Client: A phenylalanine on one of the target's helices stands out at this site, with a tyrosine and a methionine nearby. The target is a DUF1462 family protein from Ignavibacteria, possibly just one domain of it, and the binder is a 74-residue minibinder.

The target sequence is: MQSKIKLQIFGMPIAACDENKTWRAASNMVFRKITDKFGSIVECEYIELYSPESFSHSEVMKLLKENNEKPPYIFINNELVKSNGKLSERVIITEIEKVFLINTKGNT

The starting binder is: NEEDEEEKRELLEQLTRLAIRRVRRRRASGSVSSEKAEFAEVFLEGFEKQVKEVPPSKLEQFKEYLRKFLKYFQ

Computed backbone of the complex, before any changes:
Amino acid sequence: MQSKIKLQIFGMPIAACDENKTWRAASNMVFRKITDKFGSIVECEYIELYSPESFSHSEVMKLLKENNEKPPYIFINNELVKSNGKLSERVIITEIEKVFLINTKGNT
Amino acid sequence: NEEDEEEKRELLEQLTRLAIRRVRRRRASGSVSSEKAEFAEVFLEGFEKQVKEVPPSKLEQFKEYLRKFLKYFQ
């Protein structure tokens, strides 16, 4: 049985809409490339920090409070894999491929 | 109007500060657990910072975020 992989990116709300890029727009660009490569087995979701969708993610709110890890936060299967800095599809693809490898080995 | 939008921002900032004061008061009186109060304070303090910088076109959406959080927190 093949499980879906959940990719979630948590980004700050748009503080200045006059920038040419927002975290949501950057995330959607990455999501398109992830979907092109992996198809529907990877479910992609952008979650705006401080929106109602973020309320159930108490670990993310703790990250904001501690301020050691800065957004955007990238979670794969409910685990933080990357924070702070650019959204790199190459890095995200590598992390997804690690999950496939772990899942395959776990059912030897 | 920009003046109307800045009045909305000021009101939302005031509502956020009142919510923070209420959470702190409930924490001090013991009517909410320290863990729950700390979570609410973290959220509301971060939210307050966002309200100061959010574009005017998003102020109504952020008012809705605050309202939904306060219902969730209760």
């Amino acid at each position: 049985m093949q499980s879906k992989i959940k990719l979630q990116i948590f980004g700050m709300p748009i503080a200045a809409c006059d920038e040419n890029k927002t975290w949501r727009a950057a995330s959607n660009m990455v999501f398109r490339k992830i979907t092109d490569k992996f198809g529907s087995i990877v479910e992609c979701e952008y979650i705006e920090l401080y929106s109602p969708e973020s309320f159930s993610h108490s670990e993310v709110m703790k990250l904001l409070k501690e301020n050691n890890e800065k957004p955007p936060y990238i979670f794969i299967n409910n685990e933080l894999v990357k924070s702070n800095g650019k959204l790199s599809e190459r890095v995200i693809i590598t992390e997804i491929e690690k999950v496939f490898l772990i899942n395959t080995k776990g059912n030897t | 109007n920009e003046e109307d939008e800045e009045e909305k921002r000021e009101l939302l900032e005031q509502l956020t500060r009142l919510a923070i004061r209420r959470v702190r008061r409930r924490r001090a009186s013991g009517s909410v657990s320290s863990e729950k109060a700390e979570f609410a304070e973290v959220f509301l303090e971060g939210f307050e910072k966002q309200v100061k910088e959010v574009p005017p076109s998003k102020l109504e959406q952020f008012k809705e975020y605050l309202r939904k959080f306060l219902k969730y927190f209760q």

Consultant: All structures and binding effects here are model predictions, and experiments might show something different. Each round is compared with the parent sequence, meaning the best design so far.

Client: Binder F43, on helix 2, packs against target Y50, F55 and M61. What's F43H likely to do to binding?

Consultant: Likely diminish it. The variant has no reliable placement on the target. Histidine is aromatic but smaller and more polar, which probably suits this hydrophobic patch poorly.

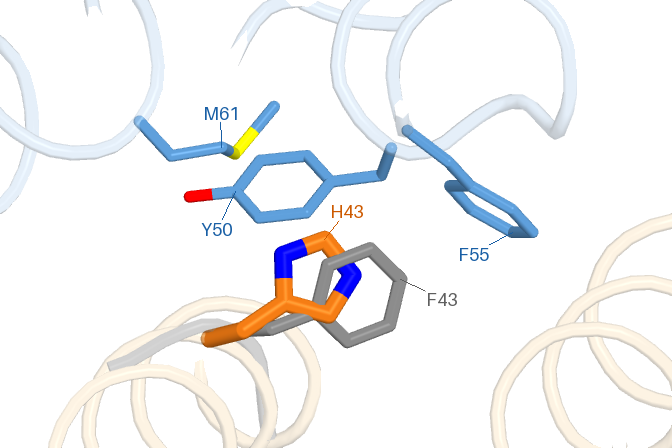
F43H overlaid on the parent pose by target Y50, F55 and M61, with the old side chain gray, the new one orange and target residues blue. Here and below, any dashes link polar atoms that lie close in one sampled model; the description keeps to bonds found in a majority of the models.

Client: Binder E38, also on helix 2, lies against target K65. Suppose E38K+F43V were introduced. What would happen?

Consultant: Binding would probably weaken, and the docking becomes uncertain. Lysine could repel target K65, while valine fills less space than phenylalanine. Either or both may be responsible.

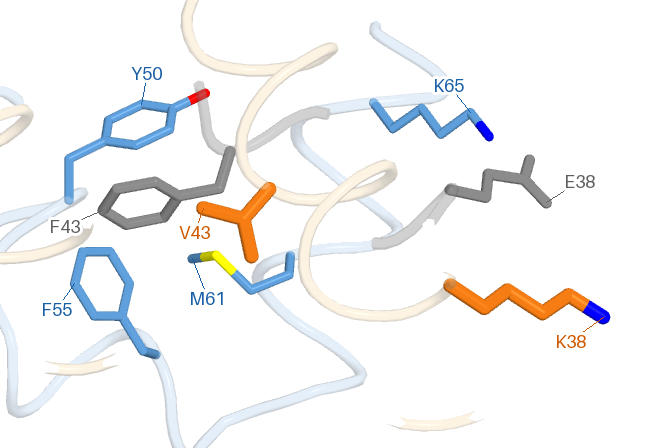
E38K+F43V with target Y50, F55, M61 and K65.

Client: Binder K68, on helix 3, rests on target P52. With that and F43 changed in F43S+K68Y, which way does binding move?

Consultant: Downward, by prediction, with no dependable pose. Serine gives up the ring's contact surface, but its effect can't be separated from that of the new tyrosine.

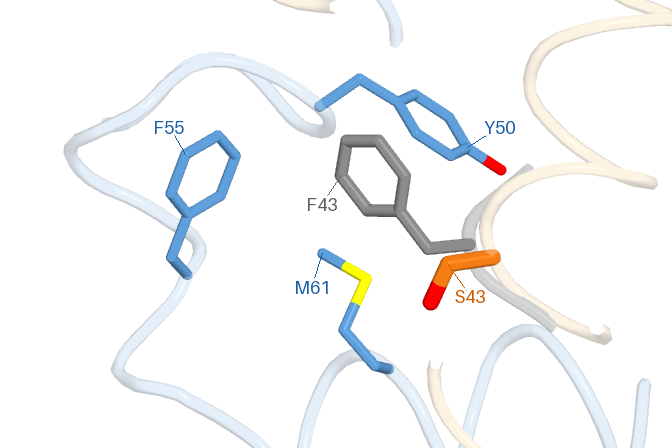
F43S overlaid on the parent pose, with target Y50, F55 and M61.

Client: Binder E53, on helix 2, grazes target A15, and binder K58, on helix 3, grazes target I14 and E48. Does E53D+K58F improve or worsen binding?

Consultant: Neither; it looks neutral in the model. D53 makes no lasting contact, while F58 packs against target P13 and I14. Binder F39 also reaches target F55, and binder Q61 hydrogen-bonds to target E48. The contacts don't explain why this brings no gain, and the parent sequence stays.

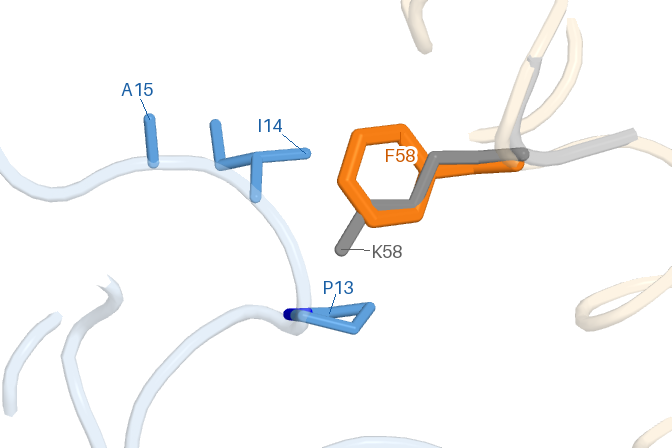
K58F with target P13, I14 and A15, the old binder overlaid on the new pose.

Client: Binder Y65, on helix 3, hydrogen-bonds to target E48 and packs against target Y50, S51 and P52. Is Y65K good or bad news?

Consultant: Bad news for predicted binding, and no convincing complex emerges. Lysine could in principle pair with the glutamate, but it probably can't replace a flat ring lying along that stretch.

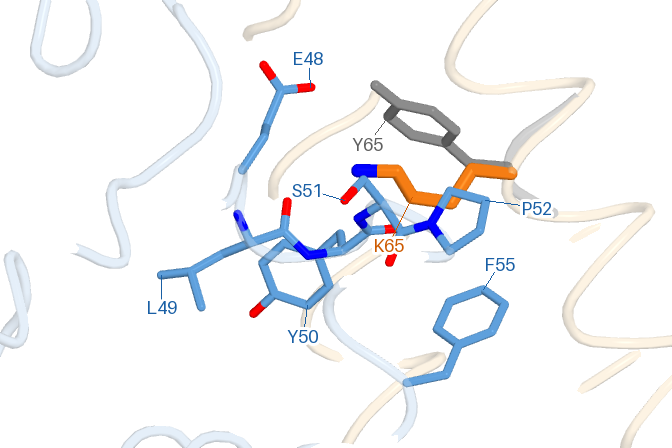
Y65K overlaid on the parent pose, with target E48, Y50, S51, P52 and F55.

Client: Binder F69, on helix 3, contacts target F55. What's E53D+F69L, which also revisits that light touch on target A15, likely to do?

Consultant: Likely diminish binding, leaving the pose in doubt. E53D was part of a neutral pair earlier, so I suspect the lost ring at 69, though neither mutation is isolated.

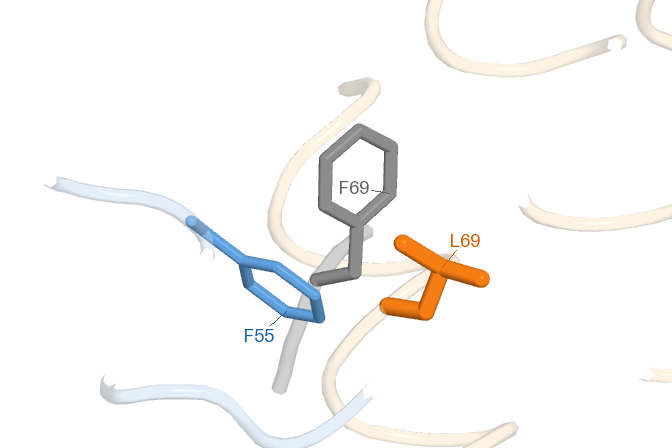
F69L with target F55.

Client: Suppose F43L were introduced alone, at the binder position facing target Y50, F55 and M61?

Consultant: Binding would probably weaken, with no trustworthy placement. Leucine is hydrophobic too, so greasiness alone seems insufficient here.

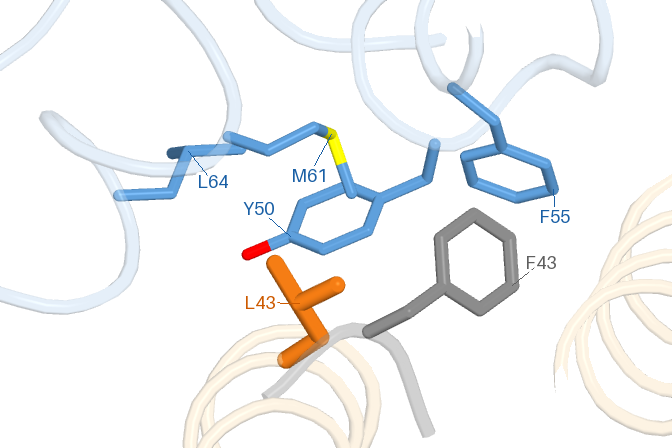
F43L with target Y50, F55, M61 and L64.

Client: And for F43M, against the same patch, which direction?

Consultant: Downward: predicted binding deteriorates, and the pose is again unresolved. Methionine is long and adaptable, but this patch appears to want phenylalanine's broad, rigid, nonpolar face.

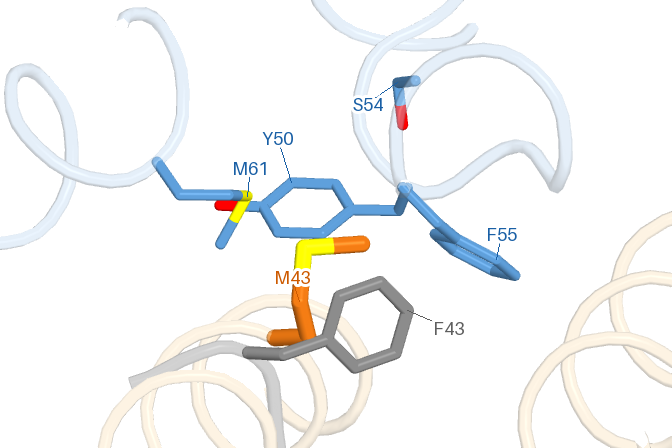
F43M with target Y50, S54, F55 and M61.

Client: Y65F keeps the ring that lies on target Y50, S51 and P52, but removes the hydroxyl near target E48. Does it improve or worsen binding?

Consultant: Worsens it, in the prediction, with no secure docking. Since only the hydroxyl goes, the hydrogen bond to E48 probably matters in its own right.

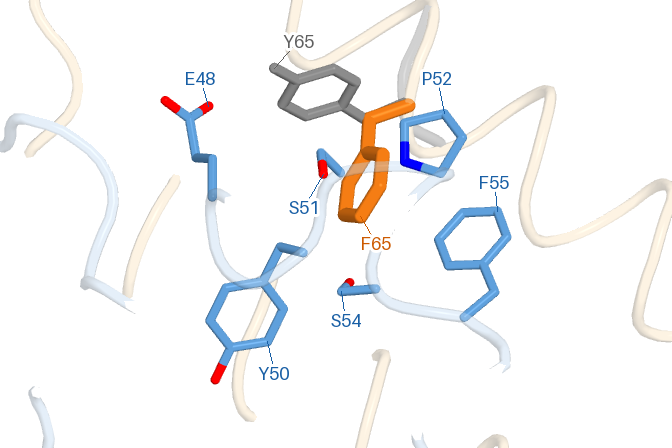
Y65F overlaid on the parent pose, with target E48, Y50, S51, P52 and F55.

Client: Binder V42, on helix 2, packs against target K65, and binder F62, on helix 3, against target P13. What's the news for V42A+F62A?

Consultant: Bad, as modelled; the binder finds no clear position. Both mutations remove nonpolar surface, which may loosen the interface or the binder's own fold. I can't apportion the loss.

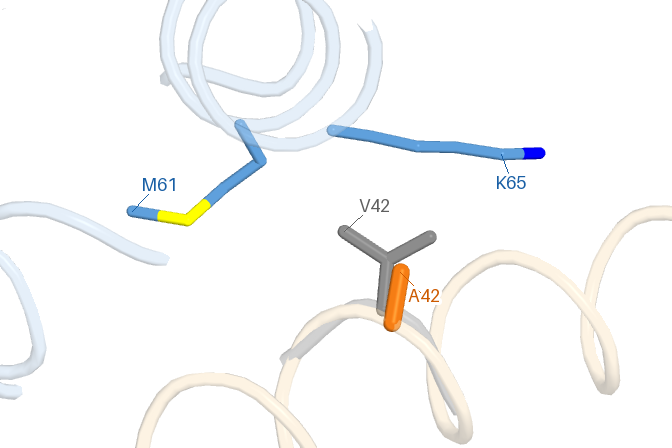
V42A overlaid on the parent pose, with target M61 and K65.

Client: What's E38P+Y65R likely to do, changing the binder's contacts with target K65 and the stretch from E48 to P52?

Consultant: Likely diminish binding, with no credible pose. Proline can disrupt a helix, and arginine lacks tyrosine's ring and hydroxyl, so either could be the cause.

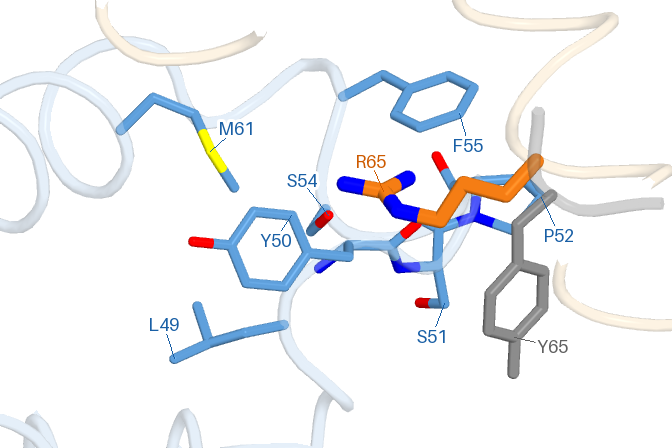
Y65R overlaid on the parent pose, with target Y50, S51, P52, F55 and M61.

Client: Suppose F69K replaced the binder ring that meets target F55?

Consultant: Binding would probably weaken, and the placement is unreliable. Along with the leucine variant, this suggests an aromatic partner for F55 is preferred here.

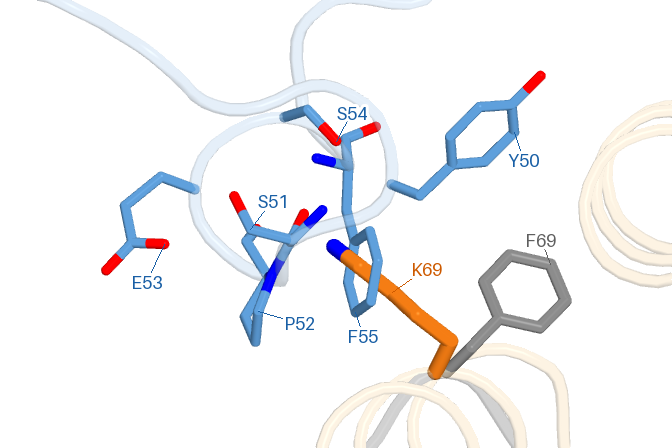
F69K overlaid on the parent pose, with target residues Y50 through F55.

Client: Binder F39, on helix 2, packs against target S58 and M61. Which way does F39R move binding?

Consultant: Sharply upward, by prediction. R39 packs against target F55, S58 and M61, and hydrogen-bonds to S58 and the backbone of F55. Its long stem probably preserves the packing while its tip satisfies polar groups that phenylalanine cannot. Binder A40 now meets target F55, binder F43 reaches target S51, and binder Y65 adds packing on target E48, though binder Y72 leaves F55. This becomes the parent sequence.

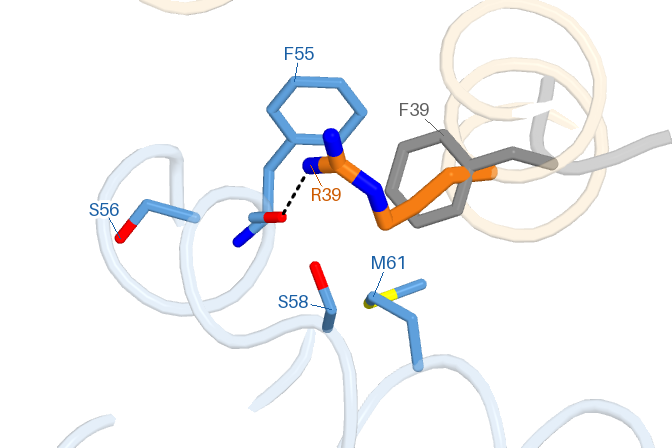
F39R with target F55, S56, S58 and M61.

Client: Binder A40, on helix 2, now sits against target F55. Does A40V improve or worsen binding?

Consultant: Worsens it greatly, in the model. V40 still contacts F55, but binder R39 loses its backbone hydrogen bond there and its packing on target S58, and binder E53 comes off target I14. The branched side chain probably crowds F55 and disturbs the arginine's fit.

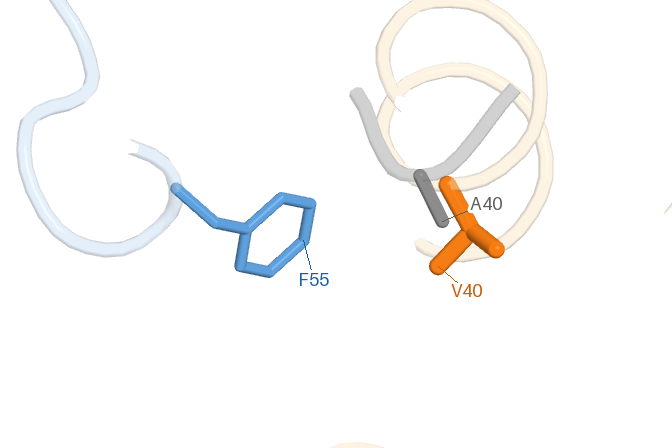
A40V with target F55.

Client: Binder R39 has those hydrogen bonds and packs on target F55, S58 and M61. Is R39Q good or bad news?

Consultant: Bad news for expected binding. Q39 still packs against F55 and M61, but loses the hydrogen bonds and the S58 contact. Glutamine is polar, yet probably too short to reach the same partners.

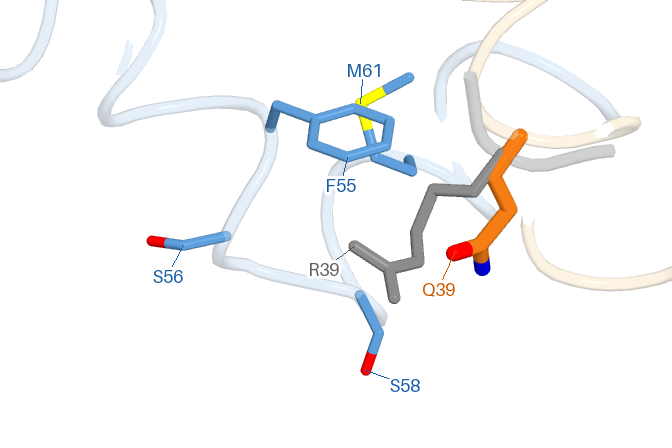
R39Q with target F55, S56, S58 and M61.

Client: Binder A40 touches target F55, while binder Y72, on helix 3, has no stable target contact. What's A40G+Y72Q likely to do?

Consultant: Likely enhance binding. G40 only brushes F55, Q72 now packs against it, and binder E53 loses target I14. Glycine may give the ring room, or glutamine may fit its edge better; neither earns the credit alone. Both mutations join the parent sequence.

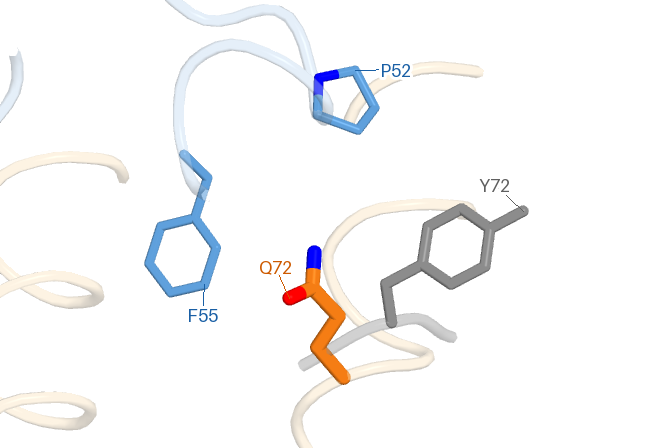
Y72Q with target P52 and F55.

Client: In this parent sequence, binder E38 forms a salt bridge with target K65. Suppose E38D were introduced?

Consultant: Probably little change in binding. The shorter D38 has no persistent target contact, which suggests the salt bridge contributes little. The parent sequence keeps E38.

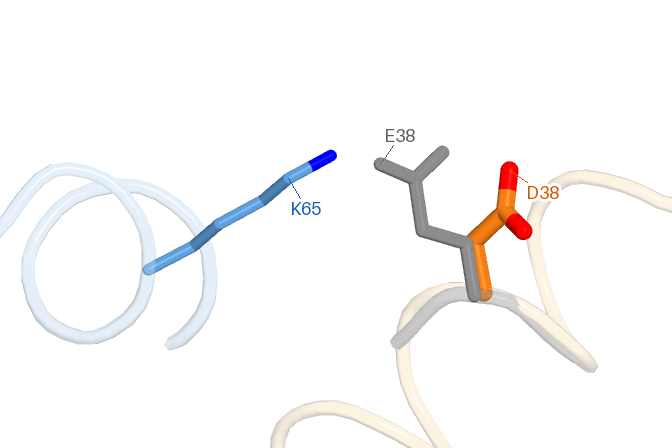
E38D with target K65.

Client: Which design comes out best overall?

Consultant: The one carrying F39R+A40G+Y72Q, with a confidently modelled interface and predicted binding far better than the start.

Its sequence is: NEEDEEEKRELLEQLTRLAIRRVRRRRASGSVSSEKAERGEVFLEGFEKQVKEVPPSKLEQFKEYLRKFLKQFQ

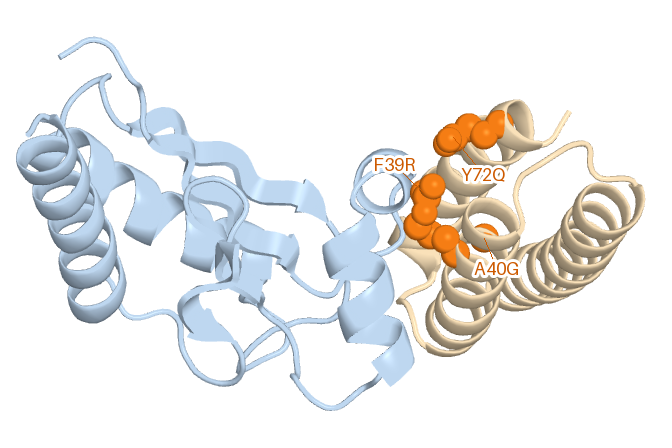
The final complex, with the target pale blue, the binder pale orange and side chains that differ from the start as orange spheres.

Client: So what does this target want from a binder?

Consultant: The predictions favor surrounding target F55, which binder K36, R39, F43, F69, Q72 and F73 all contact. At binder position 39 they favor arginine, which combines packing with hydrogen bonds to target S58 and the F55 backbone. They favor phenylalanine at 43, against target Y50, F55 and M61, and again at 69. Position 65 does best with tyrosine, its ring along target Y50 to P52 and its hydroxyl available to target E48.

Binder position 40 appears to need a very small residue, with glycine there and glutamine at 72 supported only as a pair. Binder V42 and F62 look worth keeping, also on joint evidence. The models disfavor bulk at 40, a shorter polar residue at 39, and replacing the rings at 43, 65 or 69, even with seemingly conservative substitutes. Extra packing on target P13 and I14 brings no predicted gain, and the salt bridge to target K65 looks dispensable.